# Following edits across a minibinder's interface with a PepSY protein

A methionine on one of the target's strands sits where a strand, a loop and a helix of the starting binder meet. The target is a PepSY domain-containing protein from Streptococcus, and the binder is a 68-residue miniprotein.

Target sequence: MKKTFTSTLVLLSALILTACSEGNTGKSISEDKATDIALKDAKLSKKEVSNFQIKSDKEDGKATYEIDFDTDKKEYDYTVNAKTGKIIEKSTDSKGLSGAKDLTKDSISQDKAKSIVLKDANVKEADTSMMSIEKDMDGTTSTYEVAFTANNKEYEYTVNAKTGEIMEKSTEN

Starting binder: RTRVFVLEADASKHTEAQLERFLERIAERYVPRFATPEDGRRFLRFLDKFARRVRERGIALMEYEVNE

Predicted starting complex, target first:
């Protein structure tokens, strides 16, 4: 079980994190309810998904449901707090062909940011082996942070999400 | 606050050591920047899942969204 990283007395209030969070003492929501929460969030019905799995787990003293299901295009993974029904996190795995989330609201596209950095590095996309793109969706000054490897080199770029300006870059062998 | 990550890899183009190094650098960059240590630990589990998918399938394209 992974410990929290905080170094403050807030961790001593673990009592409020595990046993006292809602006054709904010890009672987990049903698997069916957790499933409905995940499917509603994904905007999918049970008829639209396949390979459905759910399991109970406990993380840092919290009971959770881990919920997995597929569509033709994506695999979905949800972690739902078993006491409150809140979605703690989610991930998707595109089945290798399409489906990266469109991050373009009020900004250049993710694909444009990728194109900018690859052109600057003089690297073809086919020559990249690993890439990470991060965006803070809520920032007033927003950036794409792009890291990738190509030709045994590691590249890191920060790109202004509104203008496409490269704000920082580095390369390491 | 909503933060989104998109990761992709093609195992035909890297070694296992290169994958591990890349993900270690991603972890070092982002784990300290999460609002809570708990969110950082969940991100590490996502990176581990990503590595497993790359090993299992040879390629992966995954998105991770966290609400802080």
């Amino acid at each position: 079980m992974k410990k929290t990283f905080t170094s403050t007395l807030v961790l001593l209030s673990a009592l409020i994190l595990t046993a006292c969070s809602e006054g709904n003492t010890g009672k987990s929501i049903s698997e069916d309810k957790a499933t409905d929460i995940a499917l509603k969030d994904a905007k999918l019905s049970k008829k639209e998904v396949s390979n459905f799995q759910i399991k109970s787990d406990k993380e840092d003293g919290k009971a959770t449901y881990e919920i997995d299901f597929d569509t033709d295009k994506k695999e979905y993974d949800y972690t739902v707090n078993a006491k409150t029904g809140k979605i703690i996190e989610k991930s998707t795995d595109s089945k290798g062909l399409s489906g990266a989330k469109d991050l373009t609201k009020d900004s250049i596209s993710q694909d444009k940011a990728k194109s900018i950095v690859l052109k600057d590095a003089n690297v073809k996309e086919a020559d990249t082996s690993m890439m990470s793109i991060e965006k803070d969706m809520d920032g007033t000054t927003s950036t794409y942070e792009v890291a990738f490897t190509a030709n045994n080199k590691e590249y890191e770029y920060t790109v202004n999400a509104k203008t496409g300006e490269i704000m920082e870059k580095s390369t390491e062998n | 606050r909503t933060r989104v990550f998109v990761l992709e890899a093609d195992a035909s183009k890297h070694t296992e050591a290169q994958l591990e190094r890349f993900l270690e650098r991603i972890a070092e960059r982002y784990v300290p920047r999460f609002a809570t240590p708990e969110d950082g630990r969940r991100f590490l589990r996502f990176l581990d899942k990503f590595a497993r998918r790359v090993r299992e399938r040879g390629i992966a394209l995954m998105e991770y969204e966290v609400n802080e």

That methionine is target M130. The binder's first strand pairs with the target backbone from S129 to M137, its second pairs with target K90 to S94, and its two helices present arginines to acidic patches. All structures here, and all verdicts on binding, are computed rather than measured. Each mutant is built on the current lead and compared with it.

## 1. V4R+D39Y

After V4R+D39Y, the binder shows a large predicted gain in affinity over the starting design, and this mutant becomes the current lead. Binder R4 keeps valine's backbone hydrogen bond to target K135 and its contact with M137. Binder D39, in the second helix, has no stable partner, whereas tyrosine hydrogen-bonds to target K62 and rests against I88. A ring tipped with a hydroxyl suits that mixed surface, making it the likelier contributor, though neither edit is tested alone.

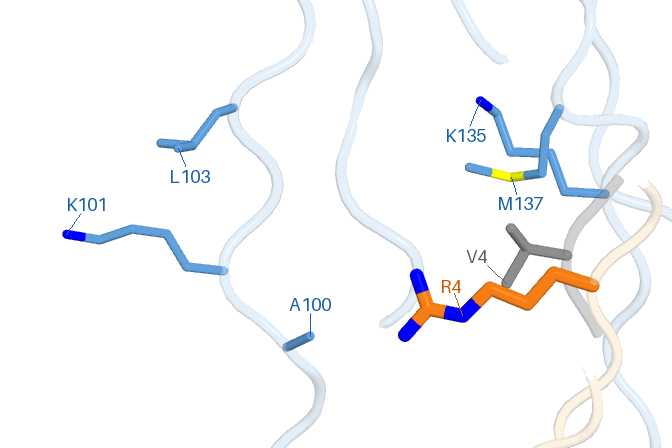
Binder V4R, with the old side chain in gray, the new one in orange, and target residues including K135 and M137 in blue. Only one of the repeated predictions is pictured each time, with dashes for its possible hydrogen bonds; the description keeps to bonds found in a majority of the models.

## 2. R4V+Y30H

With R4V+Y30H, predicted binding is essentially unaffected, and the current lead stays. Valine at binder position 4 makes the same contacts as arginine. In the binder's first helix, H30 lies against target E134 and E145 but lacks tyrosine's hydrogen bond to E145. Unless the edits offset each other, R4 probably adds little.

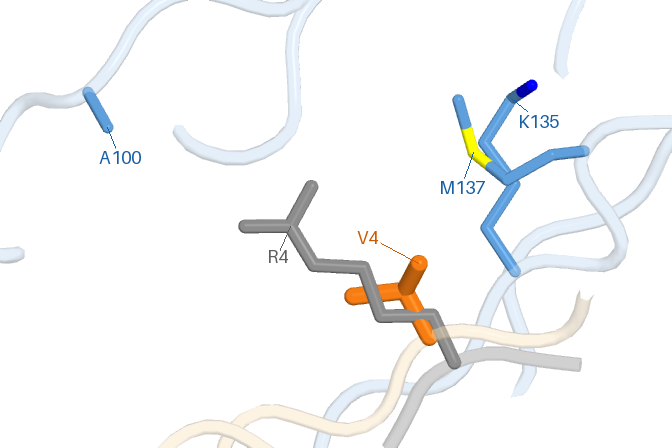
Binder R4V beside target A100, K135 and M137.

## 3. K13R+Y64F

Predicted affinity for K13R+Y64F is compromised, so both edits are dropped. In the binder's loop, R13 keeps lysine's hydrogen bond to the backbone of target A126 and adds one to T128. Binder F64 still touches target E89 but has no hydroxyl to bond with it. That loss may outweigh the loop's new contact, although the bulkier arginine could carry its own cost.

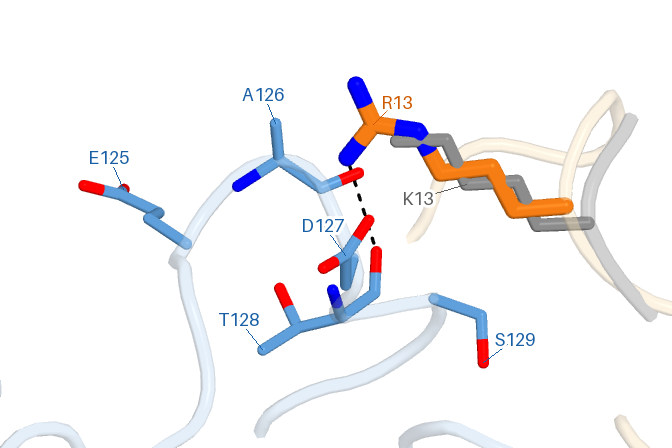
Binder K13R beside the target stretch from E125 to S129.

## 4. L7F+H14A

After L7F+H14A, the binder shows a predicted gain in affinity, and both edits enter the current lead. Binder F7 lies against target S132, as leucine does. Binder A14 gives up histidine's contact with target S129 but stays against M130, while binder K49 gains a hydrogen bond to target S91. A small side chain may let the loop settle beside the methionine, but the contacts offer no clear explanation.

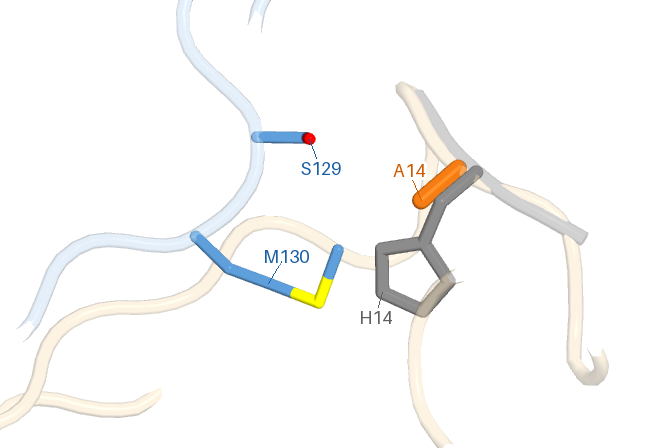
Binder H14A beside target S129 and M130.

## 5. Y30H+E63V

With Y30H+E63V, predicted binding suffers greatly, and the mutant is discarded. It cannot be placed reliably on the target, so its contacts are unknown. In the current lead, binder Y30 touches target E134, and binder E63 forms a salt bridge with target K74 and bonds to T92 through both backbone and side chain. Valine cannot make those polar side-chain contacts. Since Y30H is tolerated in mutant 2, suspicion falls on E63V.

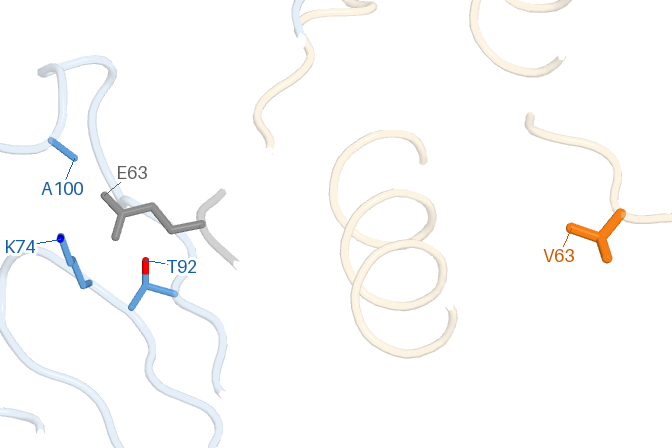
Binder E63V, laid onto the earlier design's pose, with target K74, T92 and A100.

## 6. A9T+E68N

Modelled affinity for A9T+E68N is reduced, and the current lead stands. Binder A9 only grazes target S129 and M130, whereas threonine bonds to the former's backbone and presses against the latter. At the binder's C-terminus, N68 loses the backbone hydrogen bond that E68 makes to target K86. Binder F22 also leaves target T149. A looser terminus or crowding near the methionine could be responsible.

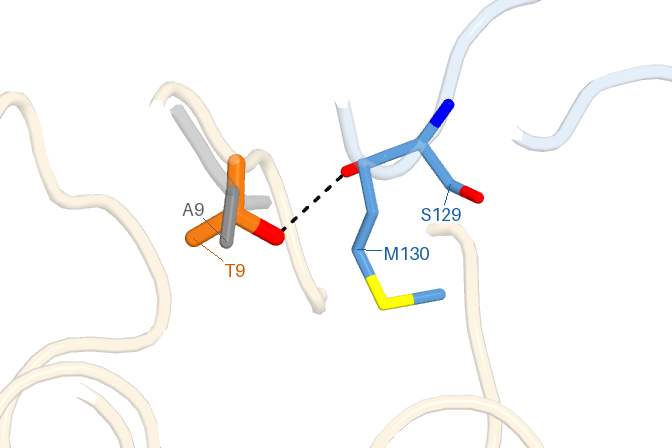
Binder A9T beside target S129 and M130.

## 7. R3K+R45D

After R3K+R45D, predicted affinity is on a par with the current lead, and neither edit is kept. Binder R3 only brushes target E134 and K135, while K3 makes a backbone hydrogen bond to target D138. Reversing the charge at binder position 45 removes a salt bridge to target E59. That bridge may be dispensable, or new ones, such as binder R33 with target D136, may compensate.

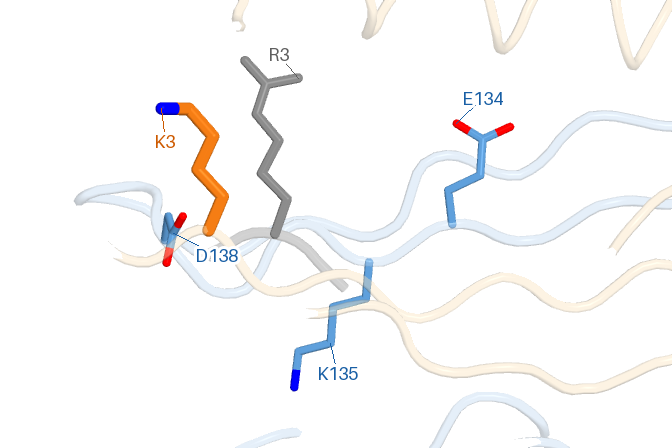
Binder R3K with target E134, K135 and D138.

## 8. E38D+E65R

With E38D+E65R, computed binding is about the same, so the current lead remains. The shorter binder D38 loses the salt bridge to target K62 and stays near the like-charged D60. Binder R65 trades glutamate's bridge to target K90 for one to target D41, placing its positive charge near that lysine. Its backbone pairing with K90 survives, which may explain why the reversal is tolerated.

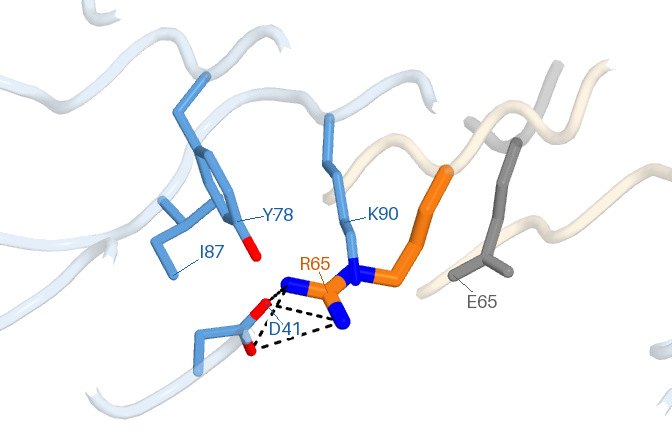
Binder E65R among target D41, Y78, I87 and K90.

## 9. T2E+R57H

Predicted affinity for T2E+R57H is compromised, and the edits are left behind. Binder E2 reproduces threonine's contacts with target M137 and D138. Binder R57 forms salt bridges with target E75 and D93, but histidine, shorter and mostly neutral, finds no lasting partner. Losing those bridges is the simplest explanation, though a new acid near target D138 could also hurt.

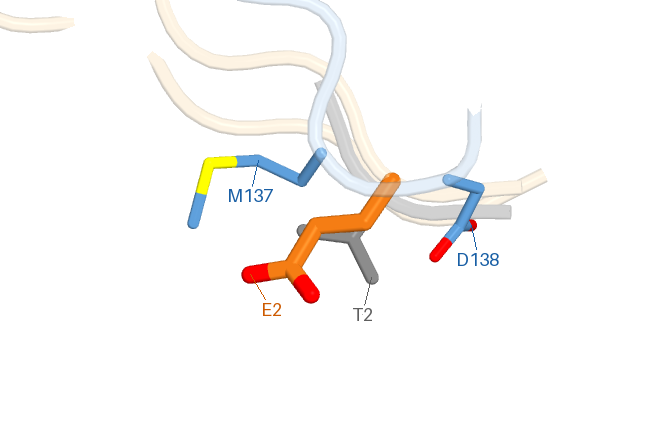
Binder T2E beside target M137 and D138.

## 10. F7I+L61S

After F7I+L61S, the binder is expected to roughly match the current lead in affinity, and neither edit is adopted. Binder I7 touches target E134 in place of S132. Binder S61 loses leucine's packing against target S94 and L97 but keeps the backbone bond to S94. Strand pairing may matter more here than side-chain bulk.

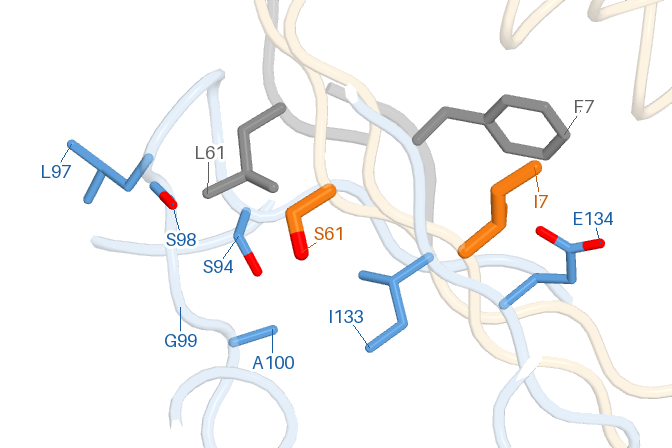
Binder F7I+L61S with target residues including S94, L97, I133 and E134.

## 11. Y39L+L61Q

With Y39L+L61Q, predicted binding suffers, and the current lead is retained. Binder L39 scarcely reaches target I88, where tyrosine rests, and binder R42 loses contact with I88 too. Binder Q61 keeps only the backbone bond to target S94. Because serine does the same in mutant 10 without an evident penalty, the missing tyrosine is the more plausible cause.

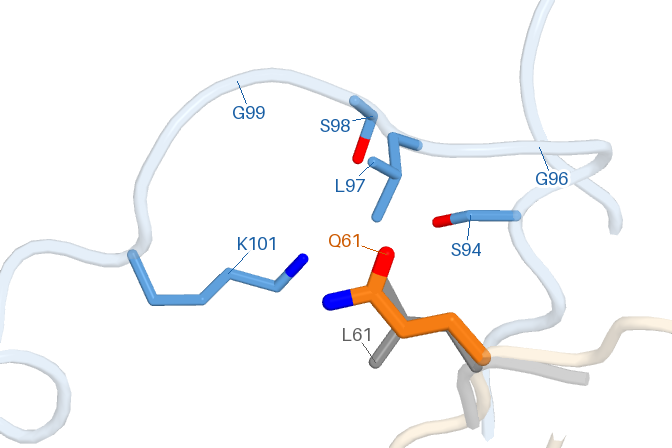
Binder L61Q with target residues including S94 and L97.

## 12. D10N+E63H

Computed affinity for D10N+E63H is lower, so the mutant is set aside. Binder N10 preserves the backbone pairing with target S129. Binder H63 still pairs with target T92 and now touches A100, but loses glutamate's salt bridge to target K74 and its side-chain bond to T92. Together with mutant 5, this suggests that the site favors glutamate.

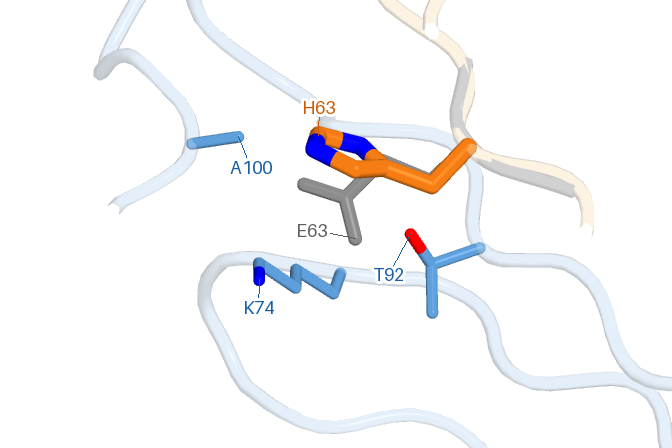
Binder E63H with target K74, T92 and A100.

## 13. E8F+Y30H

After E8F+Y30H, the binder shows a predicted gain in affinity and becomes the current lead. Binder E8 bridges to target K114 but also sits near the like-charged E125. Phenylalanine instead packs against target Q110 and I133, and its backbone pairs with I133 in place of M131, a shift in strand register. Binder H30 keeps tyrosine's contact with target E134 and adds a hydrogen bond.

Exchanging mixed electrostatics for nonpolar packing plausibly helps. Y30H accompanies no gain in mutant 2, but it may contribute in this setting.

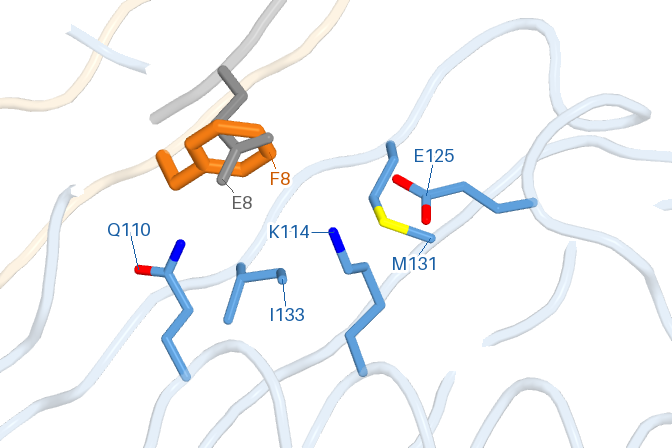
Binder E8F among target Q110, K114, E125, M131 and I133.

## 14. L61F+E65D

With L61F+E65D, modelled binding is largely unaffected, and the current lead stays. Binder F61 makes the same contacts as leucine with target S94 and A100. The shorter binder D65 loses the salt bridge to target K90 but holds its backbone pairing. Both positions again seem to work mainly through the backbone.

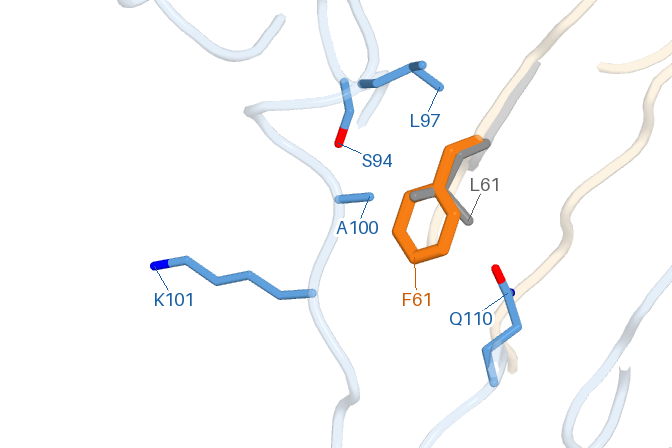
Binder L61F with target residues including S94, L97 and A100.

## 15. A9W+A11W

Predicted affinity for A9W+A11W is severely compromised, and neither edit is kept. Binder A9 skims target M130 to S132, and binder A11 rests on M130. With the tryptophans, the pose shifts: binder W9 meets target M167, binder W11 has no stable partner, and binder R4 pairs with target T171 instead of M137. The space around M130 probably cannot hold both large rings.

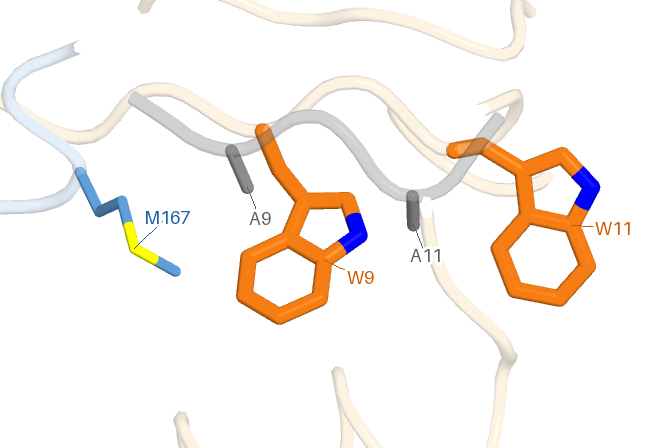
Binder A9W+A11W with target M167, the old binder laid onto the new pose.

## 16. F8K+R25G

After F8K+R25G, the binder shows a predicted loss in affinity, and the current lead stands. Binder K8 bridges to target E125 and touches L97, but gives up the packing against Q110 and I133, and its backbone returns to target M131. Binder G25 loses arginine's salt bridges to target E154, E156 and E172, and glycine also tends to destabilize helices. Either edit could account for the decline.

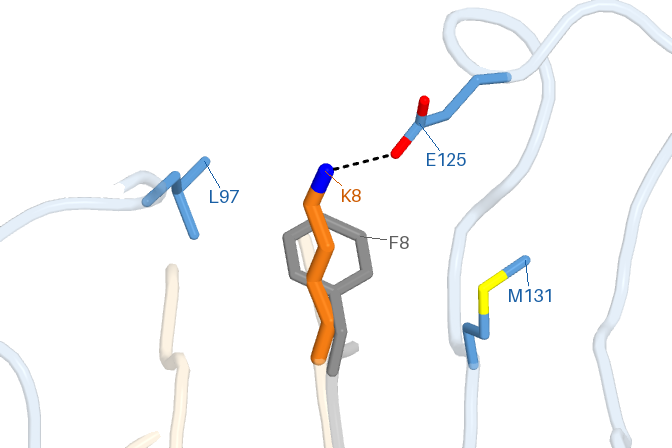
Binder F8K with target L97, E125 and M131, the old binder laid onto the new pose.

## What this target wants from a binder

The best design overall is mutant 13, which carries V4R+L7F+E8F+H14A+Y30H+D39Y. It is predicted to bind far better than the starting design, with a confidently modelled interface.

Final binder: RTRRFVFFADASKATEAQLERFLERIAERHVPRFATPEYGRRFLRFLDKFARRVRERGIALMEYEVNE

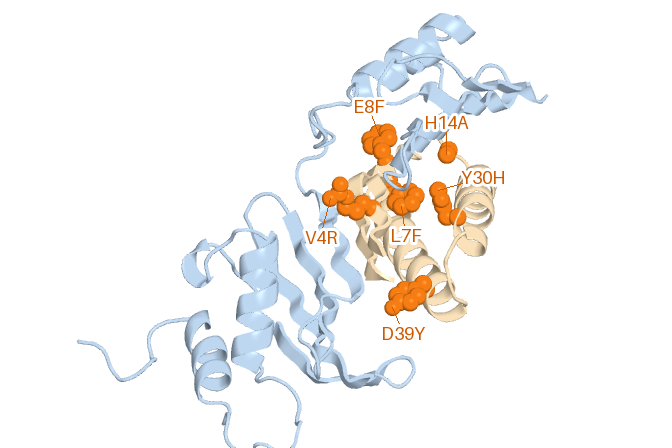
The whole final complex, with the target pale blue, the binder pale orange, and side chains that differ from the start as orange spheres.

The predictions favor two binder strands paired with the target's backbone, one along target M131 to M137 and the other along I88 to S94. On the first, they favor phenylalanine at binder position 8, against target Q110 and I133. On the second, they favor binder E63 facing target K74, and probably the hydroxyl of binder Y64 facing target E89. Binder positions 4, 7, 61 and 65 appear more permissive.

Around target M130, the favored arrangement combines binder L19 and F22 with small residues at positions 9, 11 and 14. The helices should offer arginines to the acidic patches, notably binder R25 to target E154, E156 and E172, and binder R57 to target E75 and D93. Binder Y39 also seems worth keeping, although it has no steady contact in the final model.

Because the edits come in pairs, these assignments remain inferences. With that caution, the predictions argue against removing the acid at binder position 63, stripping the arginines from 25 or 57, or crowding target M130 with bulky rings at binder positions 9 and 11.